The target is an ArnR1-like winged helix-turn-helix domain-containing protein from Archaeoglobales.

Target sequence: MQWIRILEFLWKRGESELKEIAKNIRVPEVVVKLEVERMKEKGFVNVDNEKVKISEKGLKELQKYVKRI

Starting nanobody, numbered sequentially along the chain: QVQLVESGGGLVQAGGSLKVSCAASGRTSSISRMAWFRQAPGKEREFVSGIFRSGRTFYADSVKGRFTISRDNTKNTVSLQMDSLKPEDTAVYYCAAEDLSGPLGIGIEGFDYWGQGTQVTVSS

Modelled complex:
């Protein structure tokens, strides 16, 4: 479940670039790009100039699967 | 709220080409990514190719370079042009779509809508 790991990272570290996300969660950048595109289309993240930020909708989705962080 | 209907399947000789299509109806403005999956007899359903609303495409390694996915957002159709077909491409091909408003989900792919499939048979 790569999207959970991506959102957890963004929640903890804030707005981050695709390369930074991929490096820190140890997932290939191409996989991160695909998951971020999916999440962007559905409104779970905002993307500006390759910087990714978790949205309020994204935080609510993450909270369904991640208790008390 | 979205129905998907595949068409264009059939029998083709190895090395040949075939195009399958998927028409979406209902609340089609709510569709995010669309994809093709396939299932051969005795095997698990596997991902083949996908396309985002933006037009960004992605492919399974086994079909990269031979298959081309395309999407017409005006007609709400997705197509898969299959070239250089091999007997191992024989399968039922399923169209799938993800809803913009649906959850991201765990385990099962995140596709909300599925067609009934179209048979593609590649003979030696």
């Amino acid at each position: 479940m790569q999207w959970i790991r991506i959102l957890e990272f963004l929640w903890k570290r804030g707005e981050s670039e695709l390369k930074e996300i991929a490096k820190n969660i140890r997932v290939p950048e191409v996989v991160v790009k695909l998951e971020v595109e999916r999440m962007k289309e559905k409104g779970f993240v905002n993307v500006d100039n390759e910087k990714v930020k978790i949205s309020e909708k994204g935080l609510k989705e993450l909270q369904k699967y991640v208790k008390r962080i | 709220q979205v129905q998907l209907v595949e068409s264009g399947g059939g029998l083709v000789q190895a090395g040949g080409s075939l195009k399958v299509s998927c028409a979406a109806s209902g609340r089609t403005s709510s569709i995010s990514r669309m994809a093709w999956f396939r299932q051969a007899p005795g095997k698990e359903r596997e991902f083949v190719s996908g396309i985002f609303r933006s037009g960004r495409t992605f492919y399974a390694d086994s079909v990269k370079g031979r298959f081309t996915i395309s999407r017409d957002n005006t007609k709400n159709t997705v197509s898969l042009q299959m070239d250089s077909l091999k007997p191992e491409d024989t399968a039922v091909y399923y169209c799938a779509a993800e809803d913009l408003s649906g959850p991201l989900g765990i385990g099962i792919e995140g596709f909300d809508y599925w067609g009934q499939g179209t048979q593609v048979t590649v003979s030696s």

All structures and binding outcomes here are computed, not measured.

## Mutant 1: P103W and L104F

Q: Is the P103W/L104F mutant predicted to bind the target more poorly than the starting design?

A: Yes, far more poorly. In the starting design's CDR3, the P103 backbone hydrogen-bonds to target K42. Binder L104 nestles among target W3, R38, M39, K42, F44 and E61, with backbone hydrogen bonds to R38 and E61. The mutant cannot be placed reliably. Two aromatic rings may crowd this site, though neither mutation can be blamed individually.

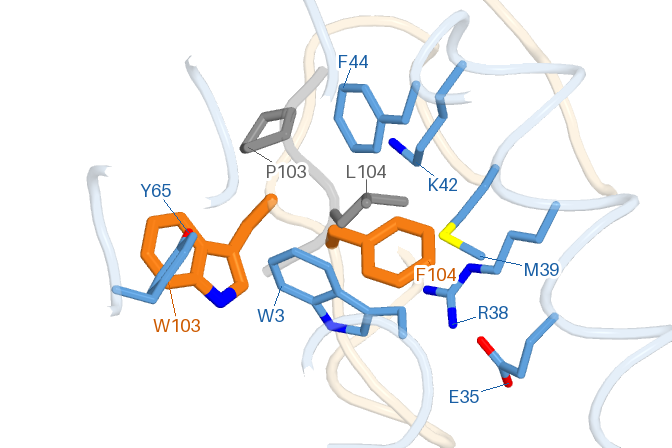
P103W and L104F near target W3, R38, K42 and F44, with old side chains gray, new ones orange and target residues blue. Dashes in these pictures mark polar contacts in a single prediction; a bond that most other predictions lack is treated as absent in the text.

## Mutant 2: F52H and L104V

Q: What is the expected binding consequence of F52H with L104V?

A: Greatly reduced binding. In the current lead, still the starting design, F52 of CDR2 lies against target L34, E37, R38 and E41. Histidine is smaller and more polar, while valine at binder position 104 has less reach than leucine. Both patches could loosen, but no dependable model of the complex emerges to show how.

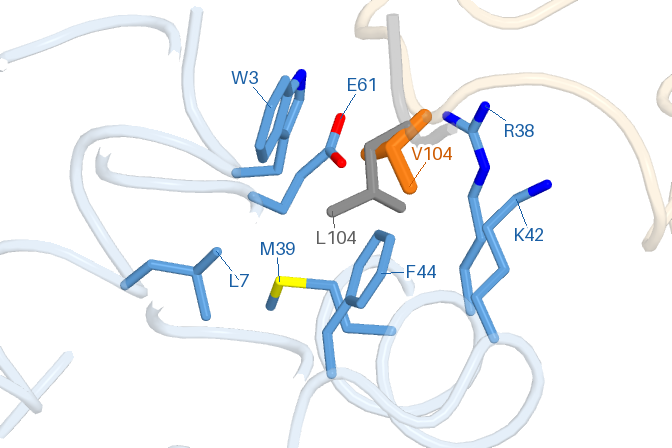
L104V among target W3, R38, M39, K42 and F44.

## Mutant 3: G102L and P103R

Q: Would G102L with P103R be expected to disrupt binding?

A: Yes, severely. Binder G102 and P103 both hydrogen-bond to target K42 through their backbones, and the mutant's position on the target is uncertain. Glycine permits unusual backbone angles and proline restricts them, so replacing both may reshape the loop that meets K42.

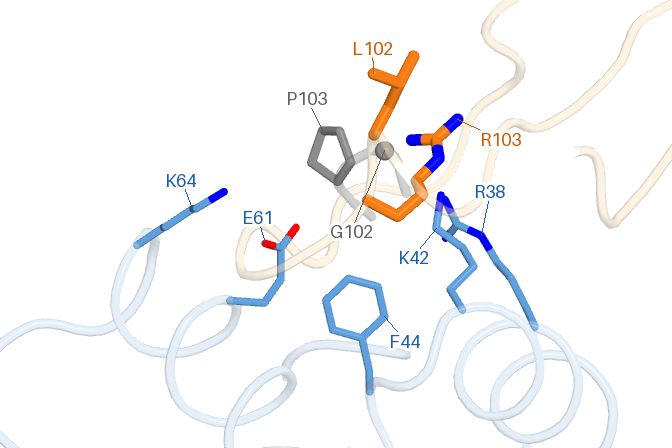
G102L and P103R laid onto the earlier design's pose, near target R38, K42, F44 and E61.

## Mutant 4: R33Y and S54D

Q: Predict the effect of R33Y with S54D on complex formation.

A: It is predicted to be disfavoured. Binder R33, in CDR1, rests against target R38 despite their like charges. Binder S54, in CDR2, hydrogen-bonds to target E37 and, through its backbone, to E41. Tyrosine removes a positive charge, but aspartate brings a negative one toward two glutamates. That repulsion is a plausible cost, although no trustworthy pose is available to check it.

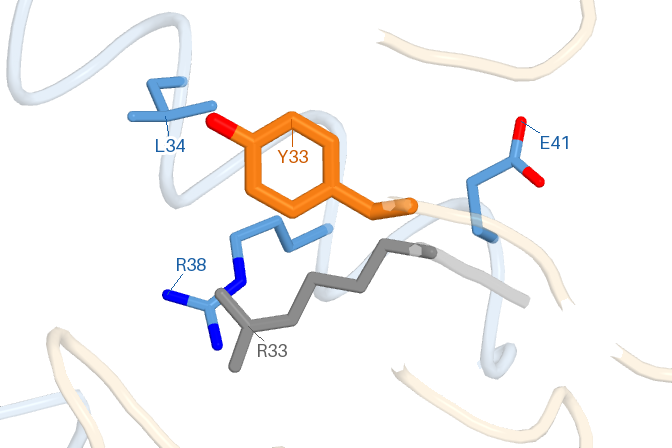
R33Y beside target L34, R38 and E41.

## Mutant 5: F58Y

Q: Is F58Y predicted to be a poorer binder than the current lead?

A: No, it is predicted to bind better, and it becomes the current lead. Either ring at this CDR2 position leans on target L34, so tyrosine keeps the hydrophobic contact while adding a hydroxyl. Elsewhere, binder G105 loses its backbone hydrogen bond to target W3, and binder I106 leaves target M1. These contacts do not explain the gain.

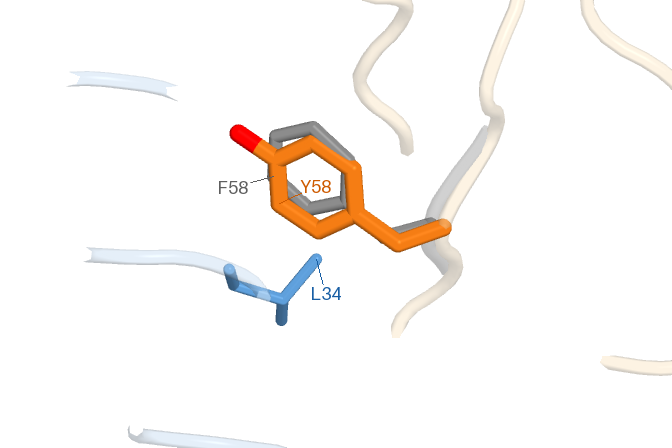
F58Y next to target L34.

## Mutant 6: R56S

Q: Summarise the predicted binding consequence of R56S.

A: Binding is essentially unaltered, and the mutation is not kept. In the current lead, R56 of CDR2 lies along target E37 and forms a salt bridge with it, whereas serine only grazes that residue. The bridge seems to add little overall, perhaps because water competes for both charges.

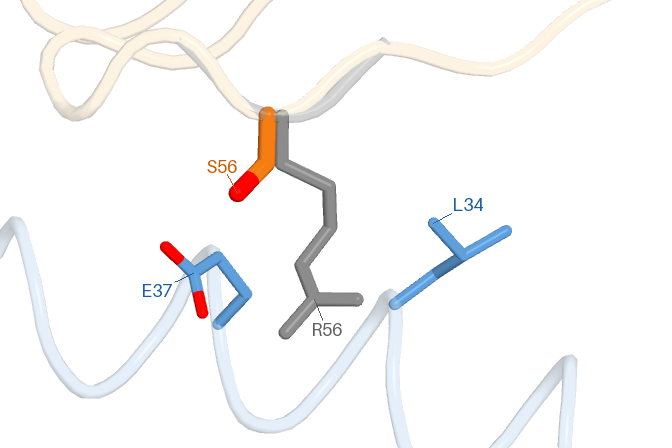
R56S near target L34 and E37.

## Mutant 7: L104I

Q: Would L104I disrupt the modelled binding?

A: Yes, severely. Isoleucine still meets target W3, R38, M39 and F44, and adds K42. However, it loses contact with target E61 and the backbone hydrogen bonds to R38 and E61, while binder P103 loses its bond to target K42. Isoleucine is leucine's size but branches closer to the backbone, which may shift the loop. This lone mutation shows that hydrophobicity is not enough here.

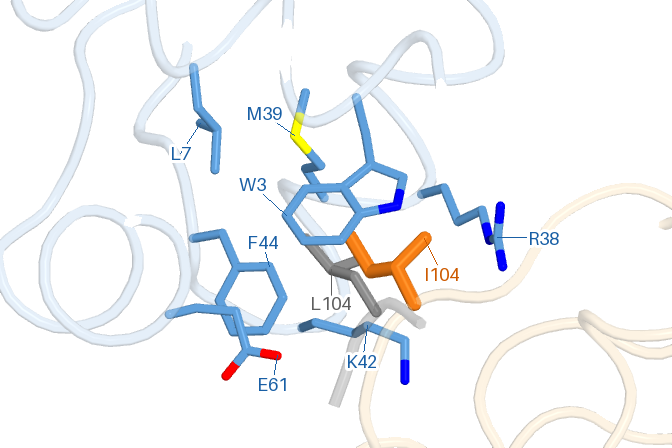
L104I among target W3, R38, M39, K42, F44 and E61.

## Mutant 8: F52S and L104K

Q: Predict how F52S with L104K affects complex formation.

A: It is predicted to be strongly disfavoured, with no convincing bound arrangement. Serine removes the binder ring that covers target L34, E37, R38 and E41. Lysine brings a charge to leucine's site, which includes the nonpolar target residues W3, M39 and F44. Either could be costly.

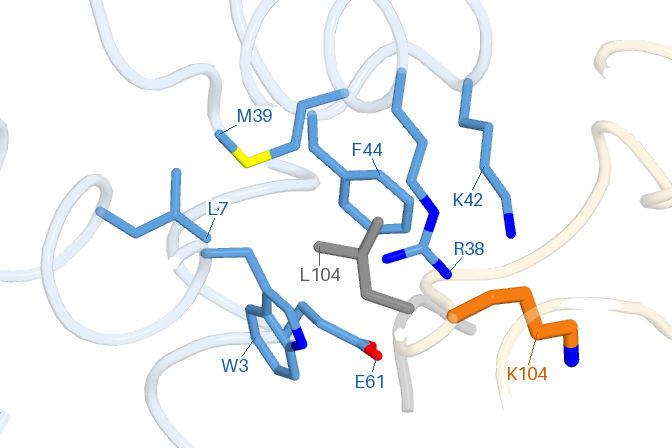
L104K laid onto the earlier design's pose, near target W3, R38, M39 and F44.

## Mutant 9: L104Y and G110R

Q: Is L104Y with G110R expected to bind more poorly than the current lead?

A: Yes, much more poorly. Binder Y104 occupies much of leucine's site, keeps the backbone bond to target R38, touches K42 and gains a hydrogen bond to E35. Yet its contacts with target E61 vanish, as does the bond from binder P103 to target K42. Binder R56 newly meets target K33, and CDR3 position 110 only brushes target R38 with either residue. The losses resemble those of L104I, suggesting a poor fit at 104, though G110R may contribute.

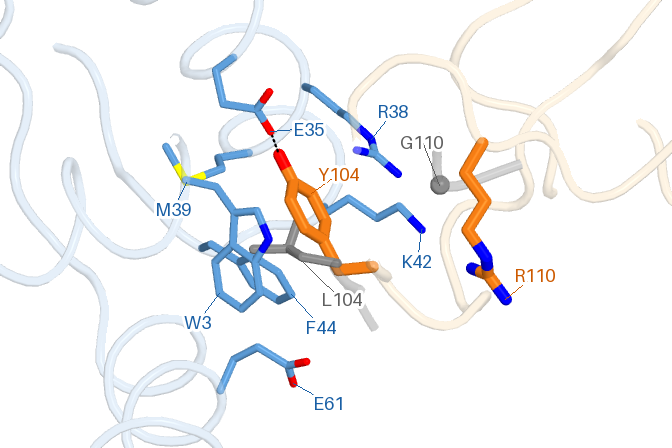
L104Y and G110R with target W3, E35, R38, K42 and E61.

## Mutant 10: R53V and G102R

Q: Summarise the expected effect of R53V with G102R on binding.

A: Sharply reduced binding. Binder R53, in CDR2, makes a backbone hydrogen bond to target E41, and binder G102 makes one to target K42. Valine removes a positive charge near the glutamate, while arginine adds charge and bulk near the lysine. Both look unfavourable, but the modelled complex is too uncertain to tell them apart.

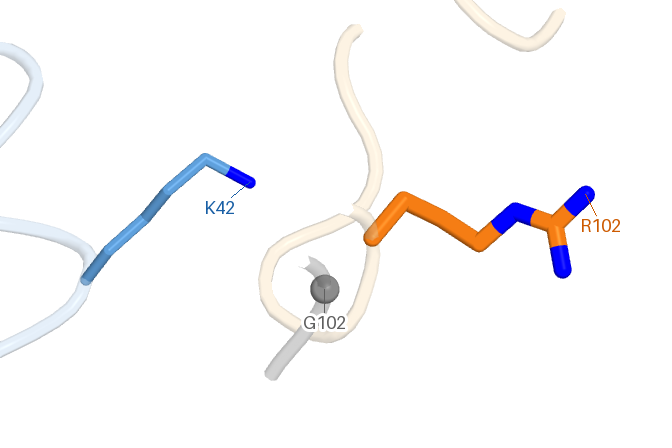
G102R beside target K42.

## Mutant 11: L100R and I106L

Q: Would L100R with I106L be predicted to disrupt binding?

A: No, predicted binding improves, and this becomes the current lead. In CDR3, L100 rests against target E41, whereas R100 only skims target E41, K42 and K57. Binder I106 has no stable partner, but L106 reaches target Y65. Binder L104 also regains contact with target K42, and binder G105 its backbone bond to target W3. The loop may sit better, though the credit cannot be divided between the mutations.

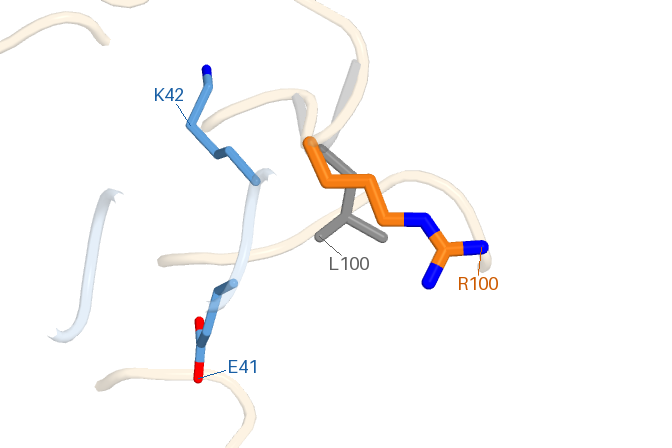
L100R near target E41 and K42.

## Mutant 12: L106G and E109L

Q: Predict the outcome of L106G with E109L for complex formation.

A: It is predicted to be favoured, and both CDR3 mutations enter the current lead. Glycine gives up the contact with target Y65, and binder G105 loses its bond to target W3. Binder E109 has only a marginal contact with target R38, and L109 has no lasting one. The contacts offer no explanation, although a change in the loop's preferred shape is possible.

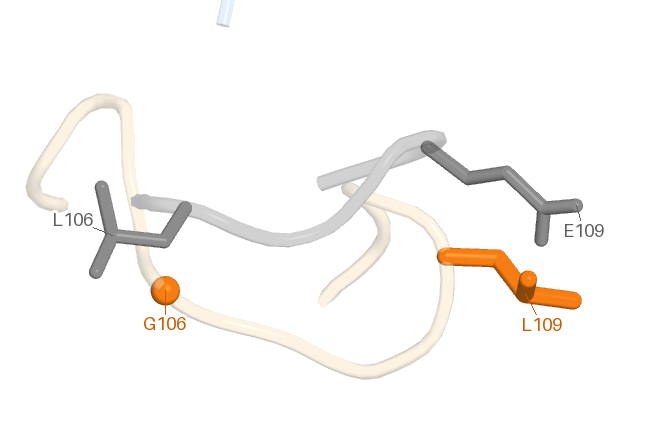
L106G and E109L, with the old binder laid onto the new pose and no target residue close enough to draw.

## Mutant 13: R56M and R100S

Q: Is R56M with R100S predicted to be a poorer binder than the current lead?

A: No, a better one in the prediction, and it takes over as the current lead. Binder M56 gives up the salt bridge to target E37 but lies against both E37 and K33. Binder R100, which by now leans on target K42, becomes a serine that only lightly touches target E41, K42 and K57. Binder P103 recovers its backbone bond to target K42. Removing positive charges near target lysines may help, but since R56S alone changes little, methionine's packing or the mutation at 100 probably matters.

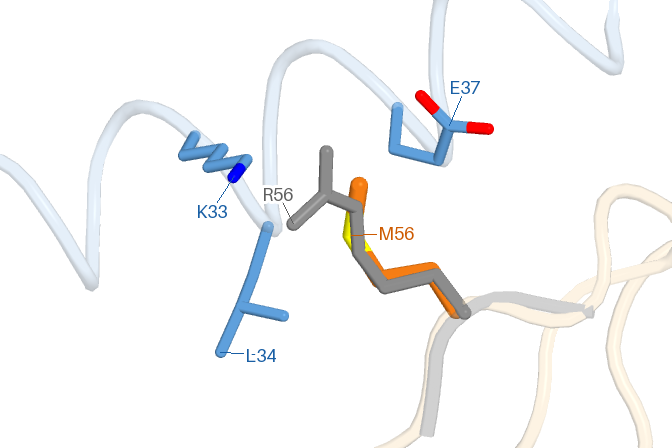
R56M alongside target K33, L34 and E37.

## Mutant 14: F52I and L104Q

Q: What binding consequence is predicted for F52I with L104Q?

A: A large reduction, with no reliable placement on the target. Isoleucine keeps binder position 52 hydrophobic but lacks the flat ring that spans target L34, E37, R38 and E41. Glutamine puts a polar amide where binder L104 meets target W3, M39 and F44. Since a mutation at 104 can be very damaging alone, the cost of F52I remains unknown.

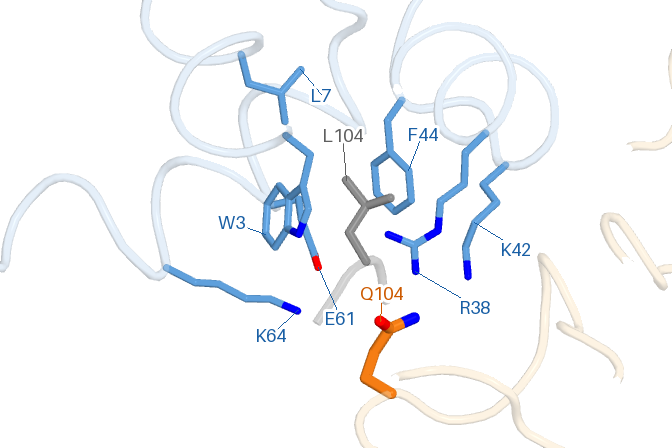
L104Q laid onto the earlier design's pose, near target W3, R38, K42, F44 and E61.

## Mutant 15: Y58F and G106I

Q: Would Y58F with G106I be expected to disrupt binding?

A: Yes, heavily. Both mutations restore starting residues. Binder F58 still touches target L34, while binder I106 reaches target M1 and binder G105 gains a backbone bond to target R38. However, binder L104 loses its backbone bonds to target R38 and E61, and binder P103 loses its bond to target K42. Isoleucine may pull the loop out of position, though undoing the helpful F58Y could also contribute.

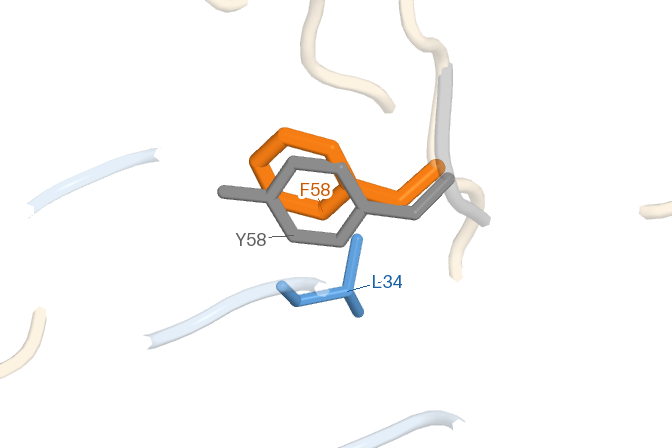
Y58F next to target L34.

## Mutant 16: F52K and L104Y

Q: Predict the effect of F52K with L104Y on complex formation.

A: It is predicted to be strongly disfavoured, and the binding geometry is unresolved. Lysine at binder position 52 could pair with target E37 or E41, but it sacrifices the ring's contact with target L34 and brings like charge toward R38. Tyrosine at 104 may again fit leucine's site poorly.

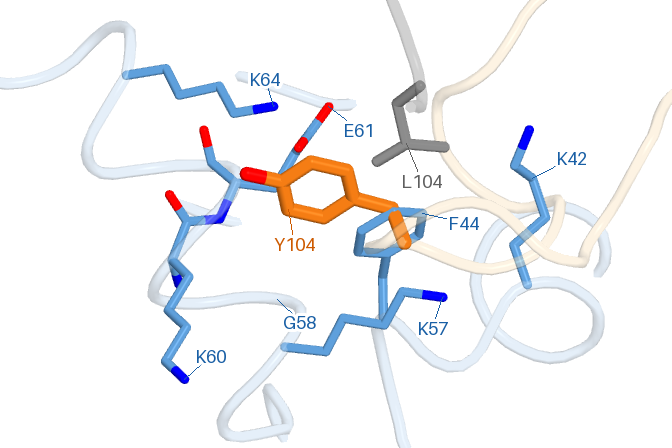
L104Y laid onto the earlier design's pose, near target K42, F44, E61 and K64.

## Mutant 17: S32L

Q: Is S32L predicted to bind more poorly than the current lead?

A: Yes, far more poorly. Binder S32, in CDR1, sits just within reach of target E41 and K42, while leucine presses against both and against R38. Binder R53 gains a salt bridge to target E41, but that glutamate loses its contact with binder F52 and its bonds to the backbones of binder R53 and S54. The added bulk appears to wedge E41 away from its CDR2 partners.

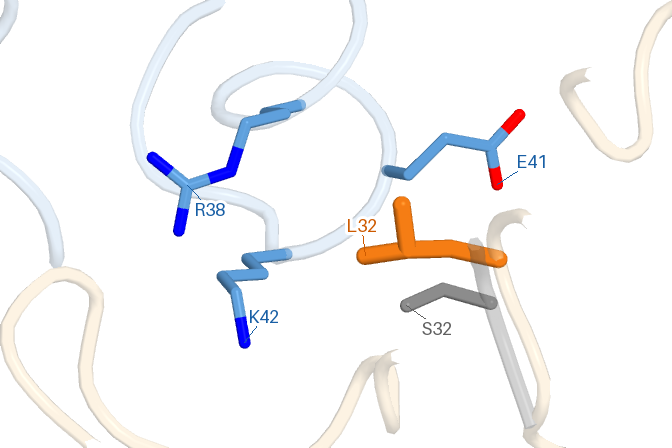
S32L beside target R38, E41 and K42.

## What this target wants

Mutant 13 is the best design overall, differing from the start by R56M, F58Y, L100S, I106G and E109L. It is predicted to bind far better than the starting design, and its interface is modelled with confidence.

Final sequence: QVQLVESGGGLVQAGGSLKVSCAASGRTSSISRMAWFRQAPGKEREFVSGIFRSGMTYYADSVKGRFTISRDNTKNTVSLQMDSLKPEDTAVYYCAAEDSSGPLGGGILGFDYWGQGTQVTVSS

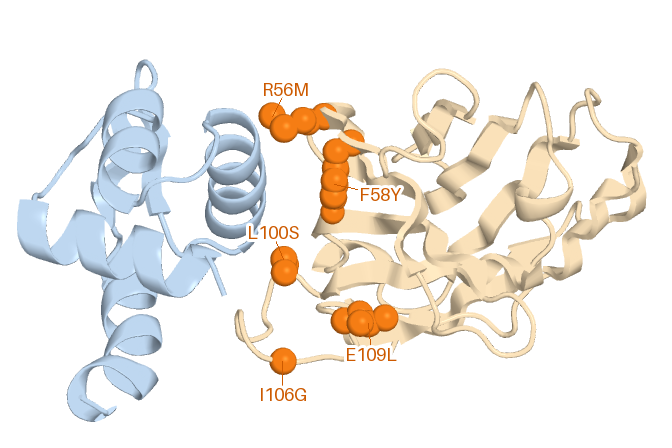
The whole final complex, with the target pale blue, the binder pale orange and side chains that differ from the start as orange spheres.

The predictions favour leucine at binder position 104, seated among target W3, R38, M39, K42, F44 and E61, with backbone bonds to R38 and E61. Every mutant replacing it fares far worse, although only isoleucine is tested alone. Target K42 is held by the backbones of binder D99, G102 and P103, and binder E98 forms salt bridges with target R38 and K42. Keeping that acid and the glycine-proline pair looks prudent.

Along the target helix carrying L34, E37 and E41, the favoured design retains the ring of binder F52 and the hydrogen bonds of binder R53 and S54. These positions are only ever mutated alongside others, so their individual worth is uncertain. The predictions prefer tyrosine to phenylalanine at binder position 58, and position 56 does not need a charge. Methionine there, serine at 100, glycine at 106 and leucine at 109 are supported only in pairs.

The predictions argue against bulk at binder position 32 and, less directly, against an acid at 54 or large residues at 102 and 103. Above all, they favour preserving the backbone hydrogen bonds to target R38, E41, K42 and E61 over gaining extra side-chain contacts at their expense.